Biochemist: What is the target?

Structural biologist: A beta-lactamase-inhibitor-like, PepSY-like domain-containing protein from Bacteroidota, possibly just one domain of it. The site spans strands bearing Val88, Tyr125 and Asp132, a helix bearing His55 and Trp58, and loops bearing Trp49 and Trp129.

That is a sketch of the surface; the structures and outcomes we discuss are all computed predictions, untested by experiment.

Biochemist: The target sequence is: MRYELVFPNKIKIADKEVVFPNETVITKIQSLSEVVCFNTSPLESDLDWNNSKTHQIWKERCKNNPSELFCYTINGNLKWKFAEGNVVGFGKIDLEKLTESDFITPEHYKKYMEKYRDKELIEVYSSNWPYDFRYVVDANTGEIYDKIESR

Our starting 86-residue minibinder is: SSVERLLKAALEFLEENKGKVMVSLSDLKKIAKKAKVVISENDLEILSNLLKSRWFAKDGKLTADDVKDIARDFIRMNRGFLIRIQ

Predicted complex (target, then binder):
Amino acid sequence: MRYELVFPNKIKIADKEVVFPNETVITKIQSLSEVVCFNTSPLESDLDWNNSKTHQIWKERCKNNPSELFCYTINGNLKWKFAEGNVVGFGKIDLEKLTESDFITPEHYKKYMEKYRDKELIEVYSSNWPYDFRYVVDANTGEIYDKIESR
Amino acid sequence: SSVERLLKAALEFLEENKGKVMVSLSDLKKIAKKAKVVISENDLEILSNLLKSRWFAKDGKLTADDVKDIARDFIRMNRGFLIRIQ
């Protein structure tokens, strides 16, 4: 077992504990070949989304508990932290599942696969109204290889 | 697309539940299941967070145009090199 989610705000990697404030939740964890990446978000499960006053509570909670992406080594050391805004989600880009039909042209597919052949990739979505972005990121280094704007 | 169908169903959900000010992730999962929309858990989480981000930026008010924009924007970002917005 490369990690253990002990509490919603606490993850254990290689006998080291990473602890966040009580109103921060670890929402998604991806174990990759040499790293464990995870996304944090403000706690929302105790909020009444049918109450208009929830907007103010959420606003303050987001200020105090930002949505972030962290990448730790399998030895439990912080390796990099994603720096580009409010992270609204991430996931592994599984190159072996991509086909020519996922691309505009066969040439685009070939160039994409050649560019990333030896890389372990994640996609990272960030949101900073009025702009949302999708990034192609090296899971092991945090290097941004591509940035796709929503507009 | 599955995203467009899902967000259209989310608009109908809001119309049917006049007290709701936001579509939660839990709501979105139920809507996807009821509408038989095949979508990944990861995409649902991203869409839910994009809705909340827009809701936050717009002072707690989410409109039909906002959900249409989110659907279009997500499709563009997710397949920016595969799909052109018409």

With that as the baseline, what does R76T+M77Y do?

Structural biologist: It is predicted to bind more weakly. In binder helix 4, Arg76 originally hydrogen-bonds to the target's Ser150 backbone, while Met77 nestles against Tyr125, Asp132, Phe133, Arg134 and Ser150. The variant cannot be placed reliably, and neither mutation can be singled out.

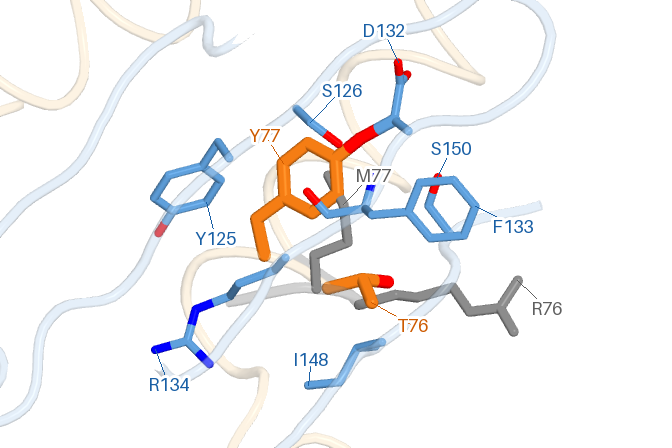
R76T+M77Y near the target's Tyr125, Arg134 and Ser150, with old side chains gray, new ones orange and target residues blue. The close-ups each come from a single predicted structure, whose polar contacts are dashed; a bond that most other predictions lack is treated as absent in the text.

Biochemist: And G80K, in a binder loop?

Structural biologist: It is predicted to be tolerated. Lysine rests on the target's Ile148, which glycine only grazes, but without evident benefit. The baseline stays.

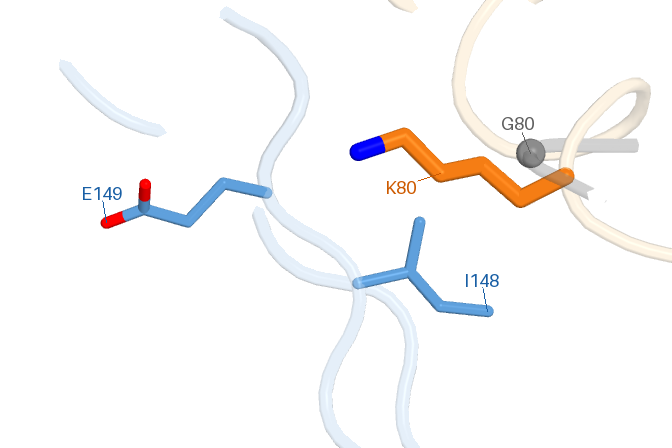
G80K beside the target's Ile148 and Glu149.

Biochemist: What about L50N, in helix 3?

Structural biologist: That is expected to reduce affinity. Leucine lies against the target's Val88 and Asp132, whereas asparagine hardly reaches them, and packing by binder Met77, Phe81 and Leu82 also loosens. A polar amide probably suits valine's greasy surface poorly.

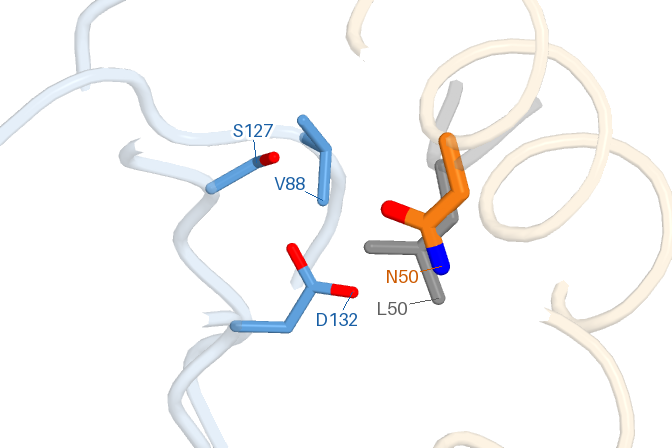
L50N with the target's Val88, Ser127 and Asp132.

Biochemist: How does the loop mutation S24T fare?

Structural biologist: This variant is predicted to bind more tightly. Serine has no consistent contact, but threonine leans on the target's Trp49, plausibly through its extra methyl group. S24T enters the baseline.

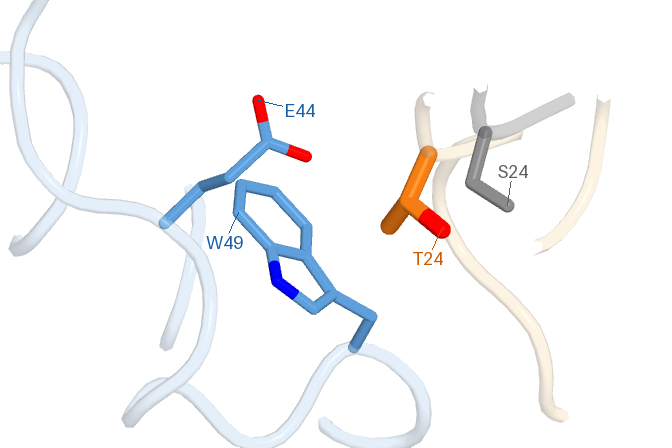
S24T near the target's Glu44 and Trp49.

Biochemist: And A57M+M77E?

Structural biologist: It is predicted to be severely damaging. In the baseline, binder Ala57 sits on the target's Trp129, and Met77 adds a backbone hydrogen bond to Arg134 to its packing. No dependable binding arrangement emerges for the variant, so this pair alone cannot show which mutation matters.

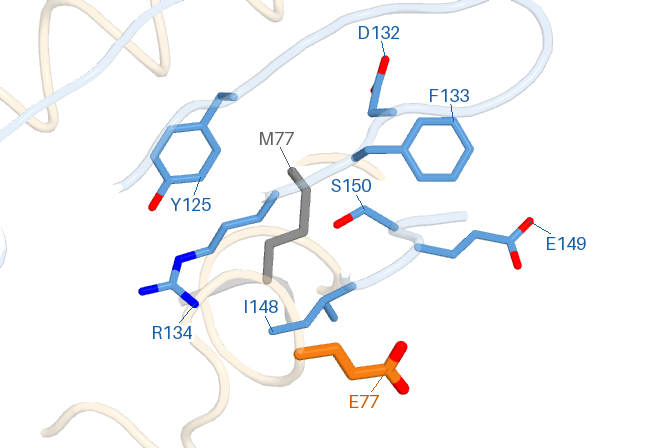
M77E among the target's Tyr125, Asp132, Arg134 and Ser150.

Biochemist: What happens with F56Y, in helix 3?

Structural biologist: Predicted affinity is essentially unchanged. Either ring lies against the target's Lys59, and the added hydroxyl finds no apparent partner. Phenylalanine stays.

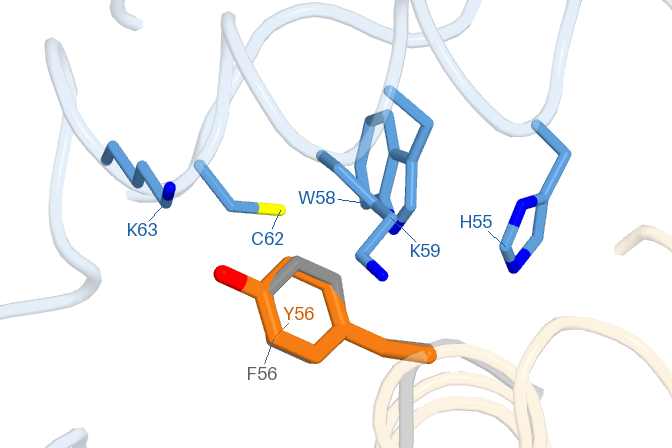
F56Y beside the target's His55, Trp58 and Lys59.

Biochemist: And I46M, in the same helix?

Structural biologist: Weaker binding is predicted. Methionine keeps isoleucine's contacts with the target's Gly89 and Tyr125 and reaches Phe90 too, but binder Leu50 comes off Val88. The longer chain may disturb its neighbor's fit.

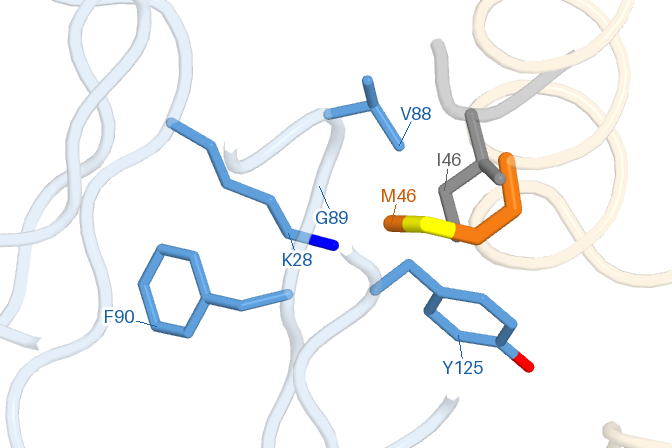
I46M with the target's Gly89, Phe90 and Tyr125.

Biochemist: What does M22K+R54W do?

Structural biologist: The pair is expected to reduce affinity. Binder position 22 trades packing on the target's Trp49 for a salt bridge with Glu44. Tryptophan at 54 retains arginine's contact with Trp129 and hydrogen-bonds to Asp132. Meanwhile, binder Thr24, Leu50 and Trp55 lose packing. That may outweigh the polar gains, though the blame cannot be divided.

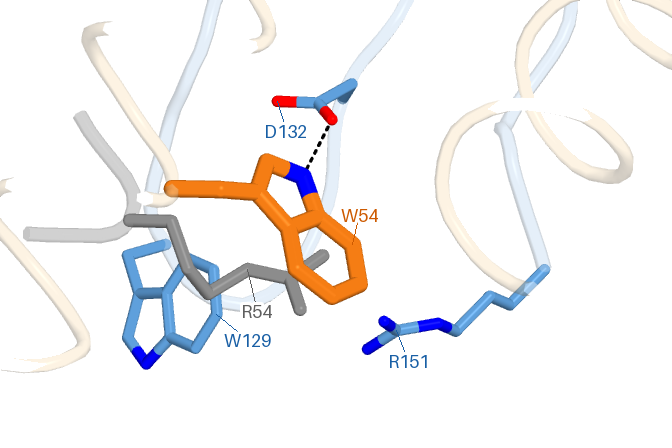
R54W near the target's Trp129, Asp132 and Arg151.

Biochemist: How about L25I+K52Q?

Structural biologist: It is predicted to bind far more weakly. Binder Leu25, in helix 2, only brushes the target's Glu44, and isoleucine has no stable contact. Lys52, in helix 3, pairs with Glu44 and lies on Trp58; neutral glutamine loses the salt bridge and scarcely meets the ring. Binder Thr24 and Trp55 lose packing too. The lysine is a plausible cause, but it is not isolated.

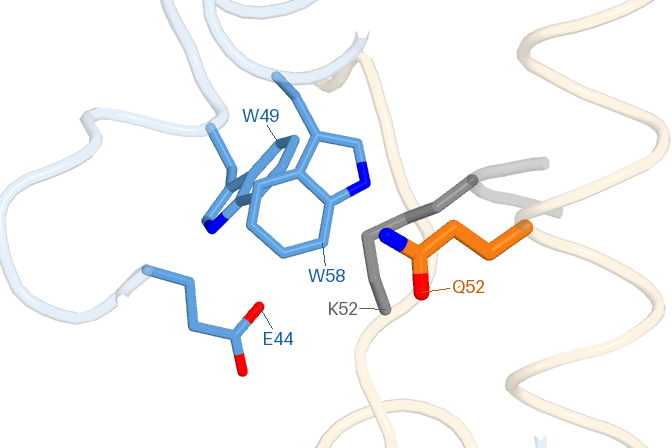
K52Q with the target's Glu44, Trp49 and Trp58.

Biochemist: And M22Y?

Structural biologist: That mutation is predicted to be damaging. Tyrosine still meets the target's Trp49, but binder Leu50 leaves Val88 and Asn78 loses its hydrogen bond to Tyr125. Perhaps the rigid ring shifts how the binder sits.

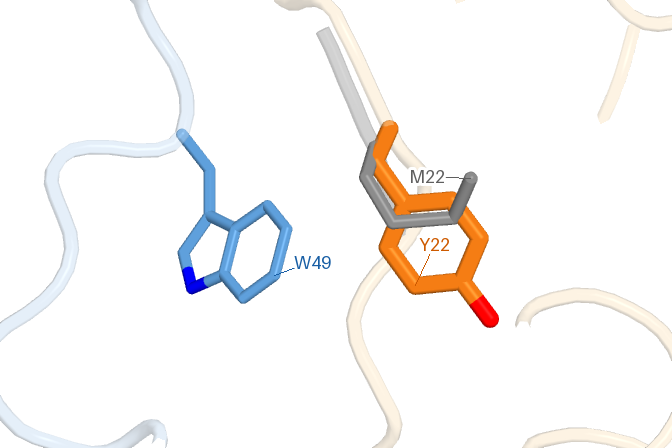
M22Y against the target's Trp49.

Biochemist: What of G19L+R76D?

Structural biologist: Together they are predicted to be tolerated. Binder loop position 19 only skims the target with either residue. Aspartate at 76 gives up arginine's packing and hydrogen bond with the target's Arg151, suggesting these are dispensable, unless the leucine compensates. Neither mutation is kept.

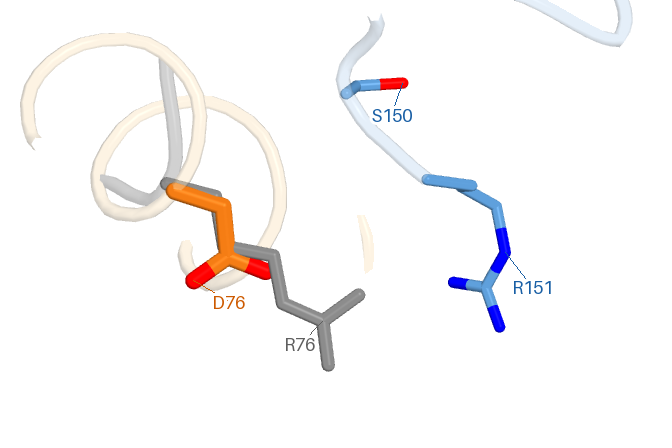
R76D near the target's Ser150 and Arg151.

Biochemist: And M22Q?

Structural biologist: Affinity is expected to fall. Glutamine also touches the target's Trp49, yet binder Leu50 again loses Val88. Bulk cannot explain both this and tyrosine; methionine's combination of flexibility and nonpolar character may be what fits.

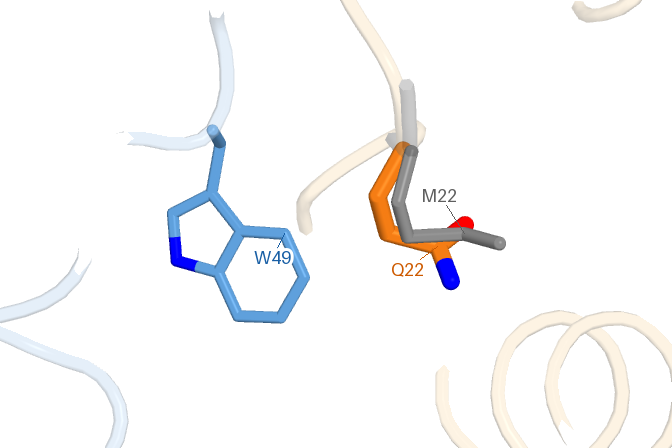
M22Q against the target's Trp49.

Biochemist: What does M77E do by itself?

Structural biologist: It is expected to reduce affinity sharply. Of methionine's partners on the target, glutamate keeps only Ser150, abandoning Tyr125, Asp132, Phe133 and Arg134. A carboxylate is probably costly to bury, especially beside Asp132. This mutation could account for the A57M+M77E result.

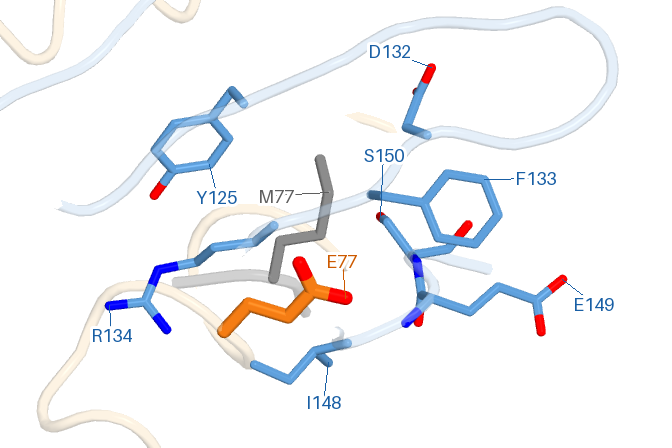
M77E with the target's Tyr125, Asp132, Phe133 and Ser150.

Biochemist: And R54I, in helix 3?

Structural biologist: The variant is predicted to bind more weakly. Isoleucine packs against the target's Trp129 just as arginine does, so the contacts don't explain it. Arginine's positive charge may suit the aromatic ring and nearby Asp132.

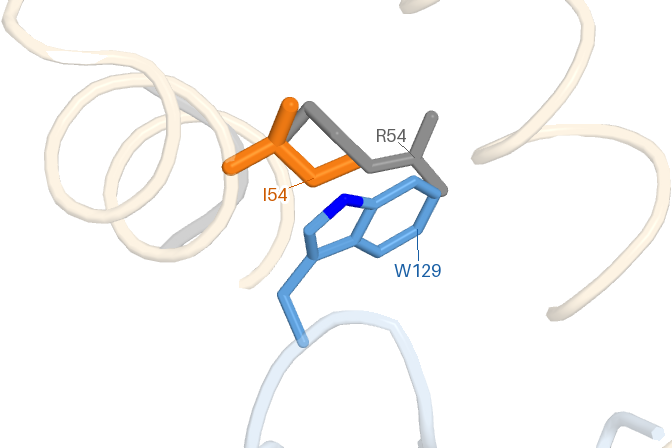
R54I beside the target's Trp129.

Biochemist: How does N42P fare?

Structural biologist: It is predicted to be damaging. Binder Asn42 hydrogen-bonds to the target's Lys28, which proline's side chain cannot do. Further along helix 3, Leu50 leaves Val88 and Lys52 leaves Trp58, so proline may also perturb the helix.

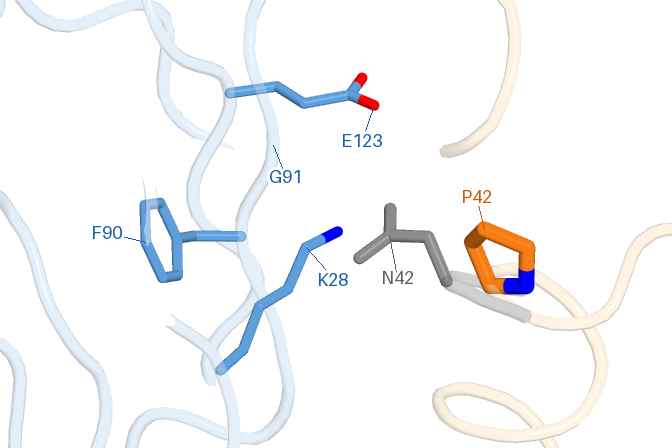
N42P near the target's Lys28 and Glu123.

Biochemist: What about G19L+F56L?

Structural biologist: This pair is expected to enhance affinity. Binder Leu19 makes no lasting contact. Where Phe56 rests on the target's Lys59, Leu56 fits against His55, Trp58, Lys59 and Cys62, with a backbone hydrogen bond to His55. The smaller side chain may settle in better, but F56L is never seen alone, so the credit belongs to the pair. Both join the baseline.

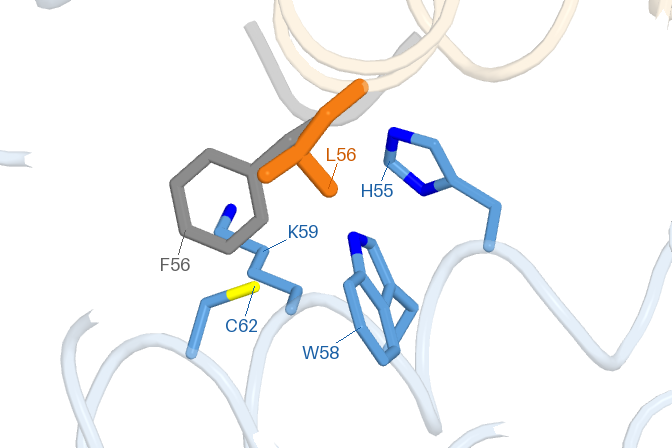
F56L among the target's His55, Trp58, Lys59 and Cys62.

Biochemist: And D73S, in helix 4?

Structural biologist: It is predicted to be advantageous. Binder Asp73 sits close to the target's Asp132, acid against acid, whereas serine hydrogen-bonds to it. Binder Arg54 also gains a salt bridge with Asp132, and Val21 engages Trp49. Relief of repulsion is the likely reason, and D73S is carried forward.

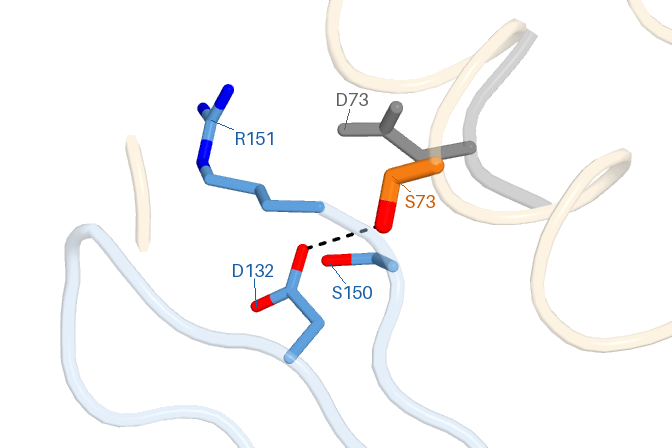
D73S with the target's Asp132, Ser150 and Arg151.

Biochemist: What does N78K do?

Structural biologist: Predicted binding is about the same. Binder Asn78, in helix 4, hydrogen-bonds to the target's Tyr125; lysine lies on that ring and forms a salt bridge with Glu123. But binder Arg54 and Ser73 lose their bonds to Asp132, so gains and losses may cancel. Asparagine stays.

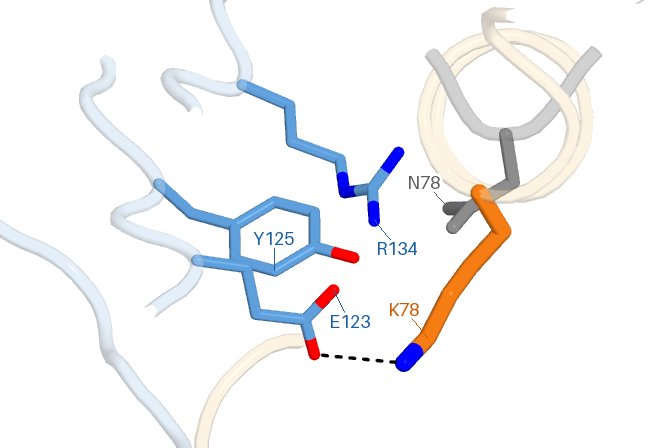
N78K near the target's Glu123, Tyr125 and Arg134.

Biochemist: Which design is best overall?

Structural biologist: The one carrying G19L+S24T+F56L+D73S. It is predicted to bind far more tightly than the start, with a confidently modelled interface.

Its sequence is: SSVERLLKAALEFLEENKLKVMVTLSDLKKIAKKAKVVISENDLEILSNLLKSRWLAKDGKLTADDVKDIARSFIRMNRGFLIRIQ

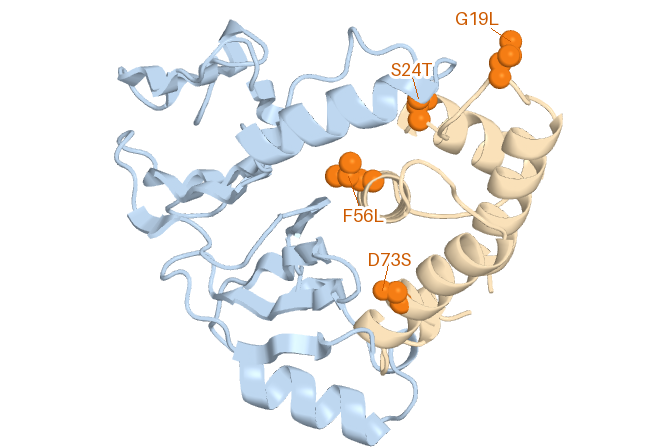
The final complex, with the target pale blue, the binder pale orange and side chains that differ from the start as orange spheres.

Biochemist: So what does this target want from a binder?

Structural biologist: The predictions favor well-fitted nonpolar side chains: binder Met77 against the target's Tyr125 and Asp132 to Arg134, Leu50 on Val88, Ile46 on Tyr125, and Met22 with Thr24 on Trp49. Leu56 against the target's His55 and Trp58 is favored too, at least alongside Leu19.

Around these, they favor complementary polar groups: binder Asn42 at the target's Lys28, Arg54 by Trp129, a small neutral Ser73 facing Asp132, and probably Lys52 at Glu44. Binder positions 78 and 80 tolerate lysine.

They disfavor acids near the target's Asp132, proline at binder position 42, and polar replacements at 22, 50 and 77. An extra contact is not enough in itself, and several variants predicted to bind more weakly share one warning sign: binder Leu50 slipping off the target's Val88.